# Fitting a nanobody to an Actinomycetota toxin

How can one binder suit a surface that mixes greasy side chains, exposed backbone and charges of both signs? Covering nonpolar atoms is generally favorable, but polar groups stripped of water need new partners, and every side chain needs room. That is the problem posed by this site on a toxin from Actinomycetota.

Target sequence: MLERITVHPRITRRHPDIQAADVEPAWRSAIAVRRRNYDPPEYYAAAGADSHGRLLEMVGVELDDGSLLIFHAMRLTDKMAQELQVRREST

Starting nanobody: QVQLQESGGGLVQAGDSLRLSCTTSGSISNIINVGWFRQAPGEEREFGASIASSGRTNYADSVKGRFTISRDNAKNTVYLQMNSLKAEDTAVYYCAAVARDRGRPTRLTNYWGQGTQVTVSS

Predicted starting complex, target first:
């Protein structure tokens, strides 16, 4: 069964180079994930590649109806890469 | 739960090829992505390549063009074909999976193999 995923519109306002069409596929093919919160609502941090080959960091929350709301997405930062135990290329 | 078993590591010379295998078992229908990460001594683990359940692949720039990830669904096995190996490819290679947690289709978790050593001598 296909999960329902909603991409919060604040992402595109804050990061105009990121569109909802970039985010959902990156989540569905995440290469790393970490559960941030065990008490409801549960939060998940993830990293995944979009169709442009960019590594995105994302944060999502599971809603009561079982769907996922992704409310944060941007190009992967060093801090999130460290949290997810992946390496981002350095300068 | 998902179990991962790597194989195929070894000692090779620069320019050689090597194929790694990662066999998955357990709740494999929950897997959304299988990938390879590598860690050289004293360094952080780094992404190498991945293949999603959709078939979409992704590669780190350092291996693009030299490594090819593929999947054999009949054998529940993901392969990493490594060509034109260089000394800097020397590392422990880990297979990793991202999977849905049972009973919560939006919950995700990581699973990691034990790793297989690849050593490239010049």
């Amino acid at each position: 069964m296909l999960e329902r995923i909603t991409v919060h519109p604040r992402i595109t306002r804050r990061h105009p180079d990121i569109q909802a069409a970039d985010v959902e596929p990156a989540w569905r093919s995440a290469i790393a994930v970490r559960r941030r919160n065990y008490d409801p609502p549960e939060y998940y941090a993830a990293a995944g590649a979009d169709s442009h080959g960019r590594l995105l960091e994302m944060v999502g929350v599971e809603l009561d109806d079982g769907s996922l709301l992704i409310f944060h997405a941007m190009r992967l930062t060093d801090k999130m890469a460290q949290e997810l135990q992946v390496r981002r290329e350095s300068t | 739960q998902v179990q991962l078993q790597e194989s195929g590591g070894g000692l090779v010379q620069a320019g050689d090829s090597l194929r790694l295998s990662c066999t998955t078992s357990g709740s494999i229908s929950n897997i959304i992505n299988v990938g390879w990460f590598r860690q050289a001594p004293g360094e952080e683990r780094e992404f190498g390549a991945s293949i999603a359940s959709s078939g979409r692949t992704n590669y780190a720039d350092s291996v693009k063009g030299r490594f090819t990830i593929s999947r054999d669904n009949a054998k529940n096995t993901v392969y990493l074909q490594m060509n034109s190996l260089k000394a800097e490819d020397t590392a422990v290679y880990y297979c990793a999976a991202v999977a849905r947690d049972r009973g919560r289709p939006t919950r995700l978790t990581n699973y990691w193999g034990q790793g297989t050593q690849v050593t490239v001598s010049s």

Every structure and binding effect described here is computed, not measured. Numbering is sequential along each chain, with no antibody scheme, and CDR1, CDR2 and CDR3 are the nanobody's variable loops. Each mutant is made from and compared with the template, the best binder design so far.

## Mutant 1: S50F and R56S

Problem: What would you expect if S50F and R56S were applied to the binder?

Solution: Expect weaker binding, with no reliable pose predicted. In the template's CDR2, Ser50 grazes the target's Ile31, and Arg56 grazes its Ser29 and Ser51. Phenylalanine may be too bulky, or the arginine may be missed; the pair cannot be separated. The template stays.

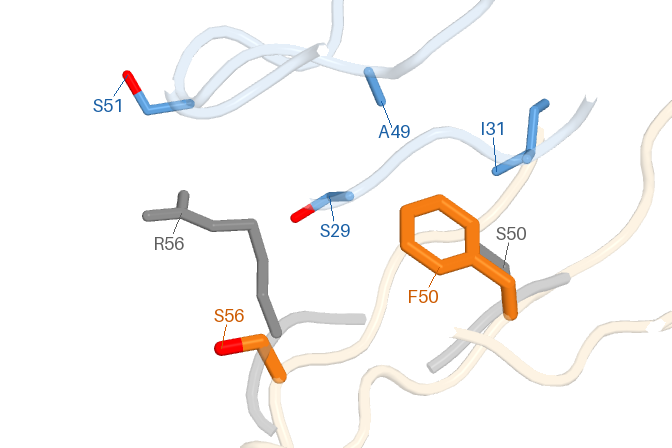
S50F and R56S near target Ser29, Ile31, Ala49 and Ser51, with old side chains gray, new ones orange and target residues blue. Only one of the repeated predictions is pictured each time, with dashes for its possible hydrogen bonds; the text goes by what most predictions agree on, which may be fewer bonds.

## Mutant 2: I32T and N33T

Problem: Do I32T and N33T together help or harm binding?

Solution: They are predicted to help. In CDR1, Asn33 rests against the target's Ser29, Ala30 and Ile31. Thr33 keeps those contacts and adds hydrogen bonds to the backbone of the first two, which plausibly suits its short, hydroxyl-bearing side chain. Position 32 goes from brushing the target's Trp27, Arg28 and Ala30 to brushing only Arg28. Neither substitution is tested alone, and both enter the template.

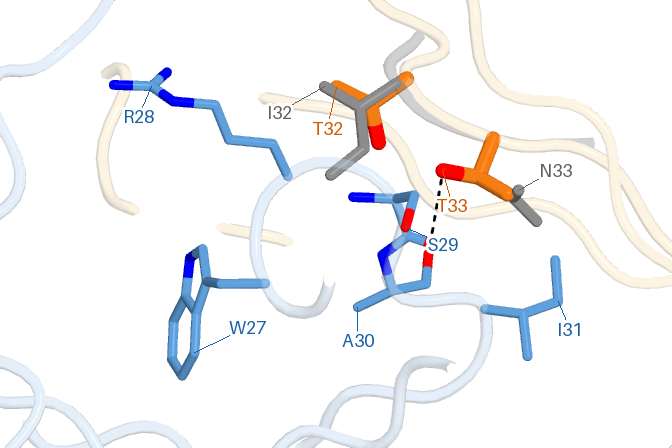
I32T and N33T beside target residues Trp27 through Ile31.

## Mutant 3: T32M

Problem: If T32M were made, would binding suffer?

Solution: No, predicted binding improves. Thr32 hardly reaches the target's helical Arg28, whereas Met32 packs against it. A long, flexible, nonpolar side chain can lie along arginine's hydrocarbon stem, which probably explains the gain. Met32 is carried forward.

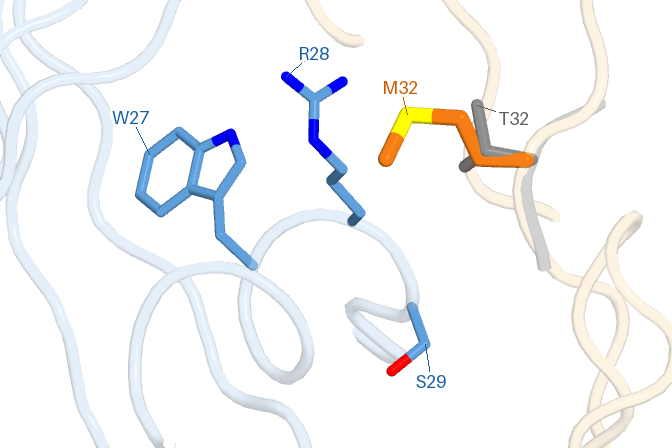
T32M with target Trp27, Arg28 and Ser29.

## Mutant 4: T57I

Problem: What should T57I do to binding?

Solution: Expect stronger binding in the model. Neither threonine nor isoleucine at this CDR2 position keeps steady contact with the target, so direct contacts offer no explanation. The binder's framework Phe47 does gain packing against the target's Leu55, hinting at an indirect effect. Ile57 joins the template.

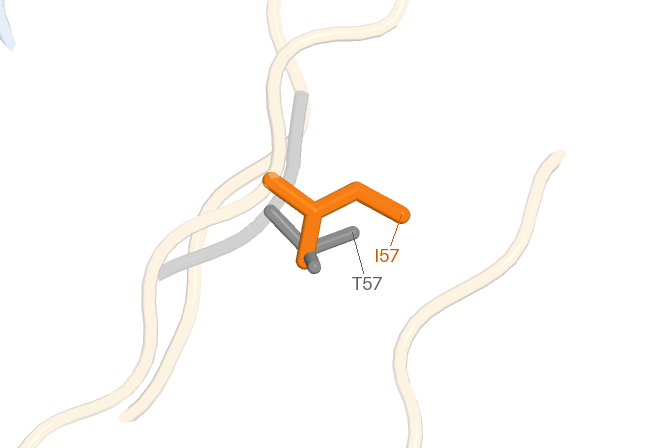
T57I, with no target residue close enough to be drawn.

## Mutant 5: G103Y and T106V

Problem: Are G103Y and T106V a help or a harm?

Solution: A help, by prediction. In CDR3, position 103 makes no lasting target contact as glycine or tyrosine. Thr106 packs against the target's Glu3 and Glu62 and hydrogen-bonds to Glu62. The similarly shaped Val106 gives up that bond but adds Glu42 to its packing partners. Shape may matter more than the hydroxyl here, although Tyr103 could contribute indirectly. Both are kept.

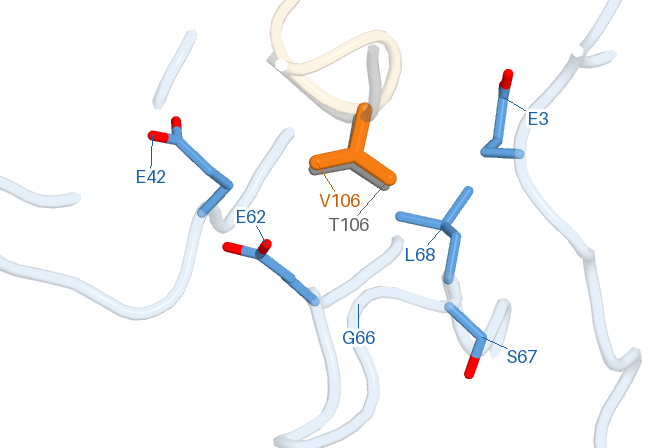
T106V among target Glu3, Glu42, Glu62 and Leu68.

## Mutant 6: L108F and N110S

Problem: Would binding suffer with L108F and N110S?

Solution: Yes, predicted binding suffers badly. In CDR3, Leu108 sits against the target's Trp27, Val33 and Tyr44, with a backbone hydrogen bond to Tyr44. Phe108 keeps the packing but loses the bond. Ser110 retains Asn110's hydrogen bond to the backbone of target Val33, but not its packing on Ala32 and Val33. The binder's Glu46 also loses its salt bridge to target Arg87. Either substitution could be responsible, and neither is kept.

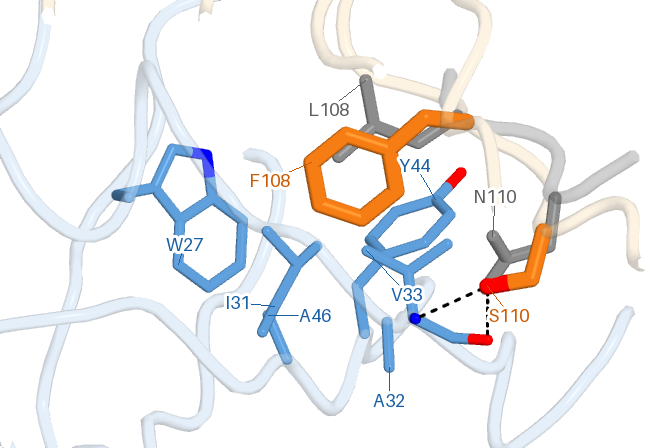
L108F and N110S with target Trp27, Ala32, Val33 and Tyr44.

## Mutant 7: N110W

Problem: What would you expect from N110W?

Solution: Expect much weaker predicted binding. Trp110 still packs against the target's Ala32 and Val33 and even reaches Leu84, but Asn110's hydrogen bond to the Val33 backbone disappears. This strand seems to favor a compact polar partner over extra nonpolar surface. Asn110 stays.

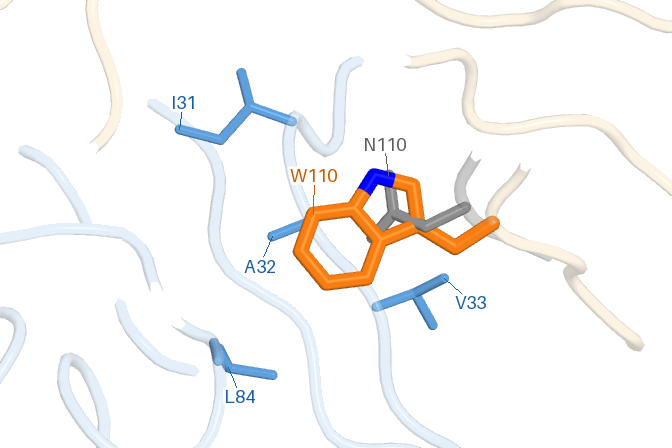
N110W near target Ala32, Val33 and Leu84.

## Mutant 8: A52L

Problem: Does A52L help or harm?

Solution: It does great harm in the model. Both alanine and leucine at this CDR2 position touch the target's Ser29, so the added bulk finds no new partner. Meanwhile, binder Thr33 loses its packing on Ser29, and binder Arg56 loses contacts with target Pro25 and Ala49. Leucine probably pushes its neighbors away from the target. Ala52 stays.

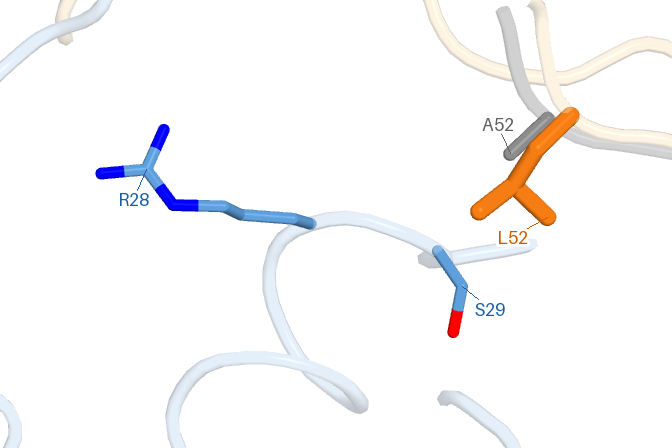
A52L beside target Arg28 and Ser29.

## Mutant 9: M32L

Problem: If M32L were made, would binding suffer?

Solution: Yes, the predicted loss is large. Met32 now lies against the target's Arg28 and Ala30, while Leu32 only skims Arg28. Isoleucine and threonine also made only glancing contact here, so methionine's unbranched reach seems to matter more than hydrophobicity alone. Met32 stays.

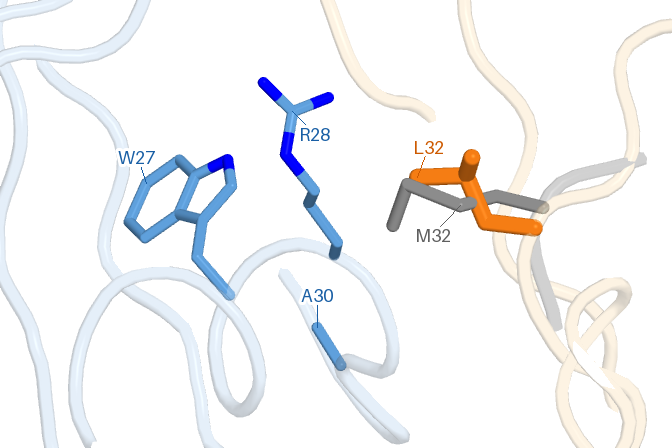
M32L with target Trp27, Arg28 and Ala30.

## Mutant 10: R100Y and L108F

Problem: What would you expect from R100Y with L108F?

Solution: Expect computed binding to weaken sharply. In CDR3, Arg100 packs on the target's Leu2 and forms a salt bridge with Glu3, though it lies near the like-charged Arg28. Tyr100 removes that repulsion but holds no steady target contact. Phe108 keeps target Trp27 and Val33 while losing both packing and hydrogen bonding to Tyr44. Both losses may matter, and the template is unchanged.

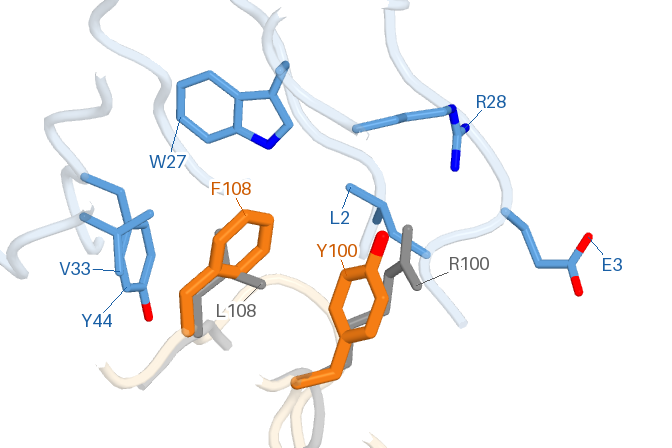
R100Y and L108F with target Leu2, Glu3, Trp27, Arg28, Val33 and Tyr44.

## Mutant 11: T33W

Problem: Is T33W helpful or harmful?

Solution: It is predicted to be very harmful, and no trustworthy pose emerges. Thr33 nestles against the target's Ser29 and Ala30 and hydrogen-bonds to their backbone. Tryptophan probably cannot fit a spot that accommodates asparagine and threonine, and it lacks threonine's hydroxyl. Thr33 stays.

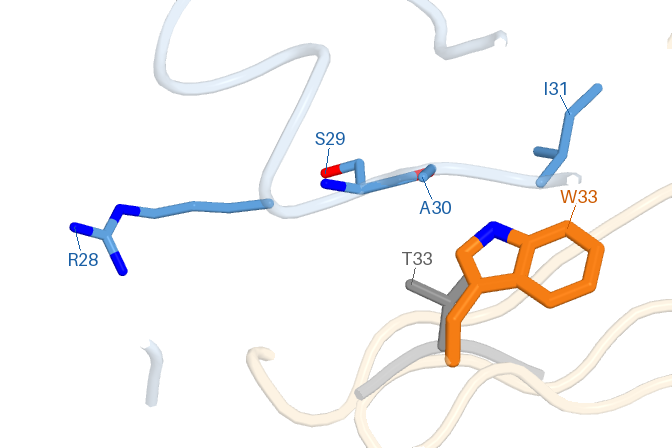
T33W beside target residues Arg28 through Ile31.

## Mutant 12: R56K and R107E

Problem: Would R56K and R107E cost the binder anything?

Solution: Yes, modelled binding weakens. Arg56 packs on the target's Pro25 and hydrogen-bonds to the backbone of Ala49 and Asp50. Lys56 has the same charge but keeps only the Ala49 bond, perhaps because it lacks arginine's broad array of donors. In CDR3, the charge reversal at 107 trades packing and a salt bridge with target Glu42 for a salt bridge with target Arg35. Their separate effects are unknown, and both arginines stay.

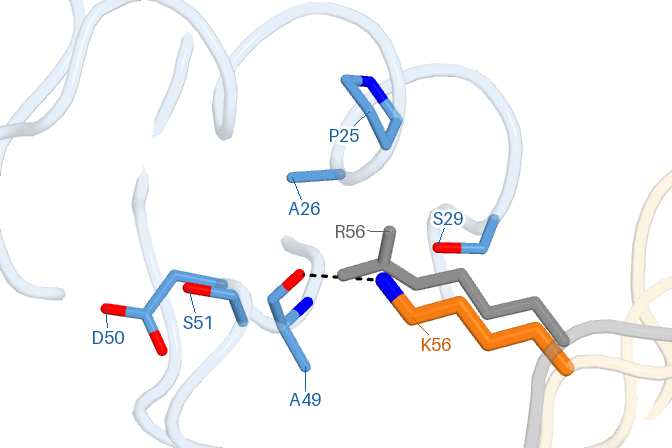
R56K near target Pro25, Ala49 and Asp50.

## Mutant 13: R56G and P105L

Problem: What should R56G and P105L do together?

Solution: Expect far weaker binding in the model. Gly56 has no side chain to replace Arg56's contacts with the target's Pro25, Ala49 and Asp50. In CDR3, Pro105 only brushes target Met1 and Glu3, while Leu105 packs on Met1 and Leu2. Framework residues Glu43, Arg45 and Glu46 also lose contacts with target Arg87. Losing the arginine or the proline's rigidity may shift the whole binder. Neither substitution is kept.

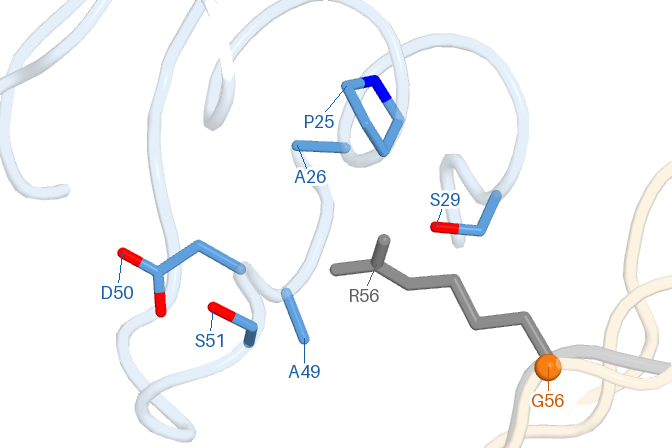
R56G near target Pro25, Ser29, Ala49 and Asp50.

## Mutant 14: S50R and V98G

Problem: Do S50R and V98G help or harm?

Solution: They harm predicted binding severely, leaving no dependable pose. Ser50 lightly touches the target's Ile31, and Val98 in CDR3 packs against Ile31 and Val33. Arginine may crowd a charge against this nonpolar patch, while glycine would leave a gap over it. Either could account for the result, and the template stays.

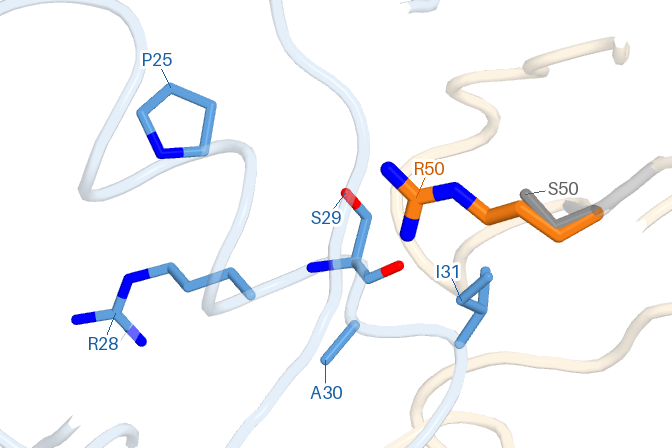
S50R laid onto the template's pose, near target Ser29, Ala30 and Ile31.

## Mutant 15: V106Y and N110F

Problem: If V106Y and N110F were made, would binding suffer?

Solution: Yes, heavily by prediction, and the pose becomes uncertain. Val106 fits among the target's Glu3, Glu42 and Glu62, where tyrosine may be too large. Phenylalanine's side chain cannot supply Asn110's hydrogen bond to the backbone of target Val33. The blame cannot be divided, and neither is kept.

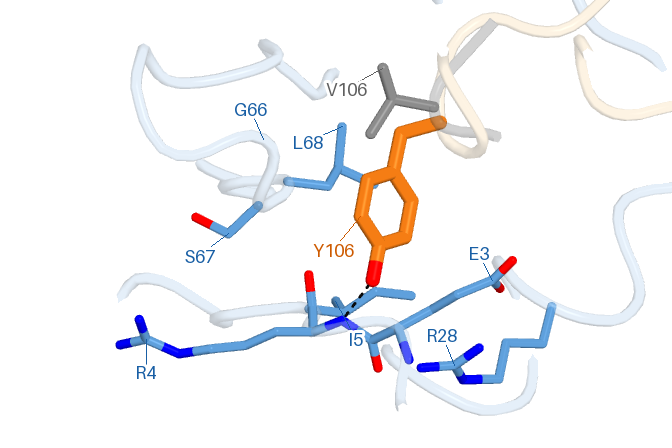
V106Y near target Glu3, Arg28, Ser67 and Leu68.

## Mutant 16: T33L

Problem: What would you expect from T33L?

Solution: Expect much weaker predicted binding, with no settled pose. Leucine's side chain cannot form Thr33's hydrogen bonds to the backbone of target Ser29 and Ala30. It is about the size of the tolerated asparagine, which suggests that polarity matters here as well as size. Thr33 stays.

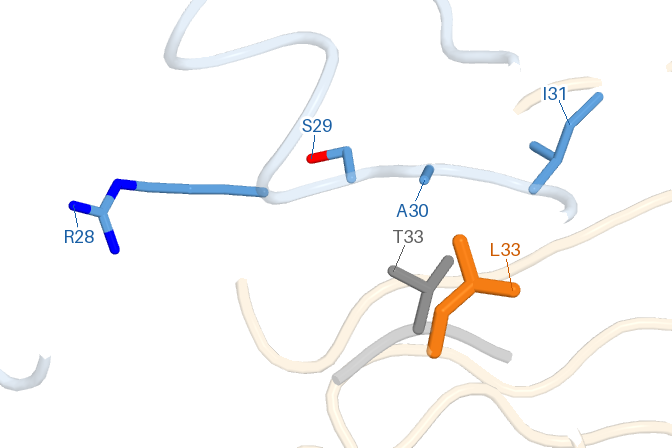
T33L beside target residues Arg28 through Ile31.

## The resulting design

Mutant 5 is the best overall. It carries I32M, N33T, T57I, G103Y and T106V, and is predicted to bind far better than the starting nanobody, with a confidently modelled interface.

Final sequence: QVQLQESGGGLVQAGDSLRLSCTTSGSISNIMTVGWFRQAPGEEREFGASIASSGRINYADSVKGRFTISRDNAKNTVYLQMNSLKAEDTAVYYCAAVARDRYRPVRLTNYWGQGTQVTVSS

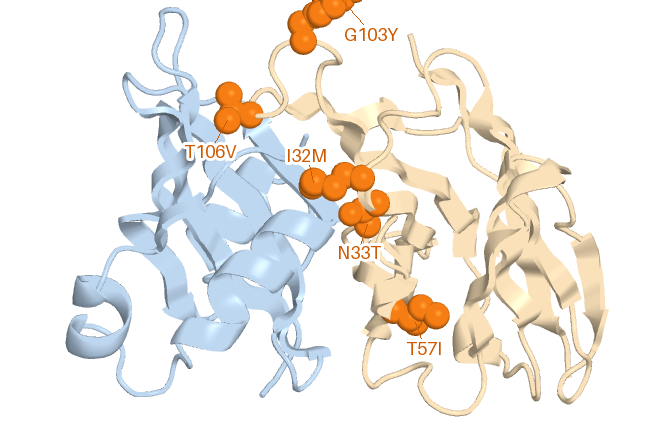
The final complex, with the target pale blue, the binder pale orange and side chains that differ from the start shown as orange spheres.

## What this target wants from a binder

The predictions favor close complementarity along the target's stretch from Trp27 to Val33. Single substitutions give the clearest guidance: a long, flexible methionine at binder position 32 against target Arg28, a small alanine at 52 against Ser29, and compact hydrogen-bonding side chains, Thr33 and Asn110, facing the target's backbone. Ile57 is favored too, apparently indirectly.

Paired substitutions give more tentative support to the binder's Val98 and Leu108 over the nonpolar patch, Val106 among the glutamates, and a small residue at 50. They also favor binder arginines at 56, 100 and 107, which meet the target's Ala49 and Asp50 backbone, Glu3 and Glu42, respectively. Tyr103 is retained without a clear role.

Other contacts are present but untested. Binder Phe37 and Phe47 cover target Ile31, Arg104 pairs with target Glu62, and framework residues 43 to 46 hold target Arg87.

The predictions argue against leucine at binder positions 32 and 52, large nonpolar side chains at 33 and 110, and, less certainly, phenylalanine at 108 or bulk at 50.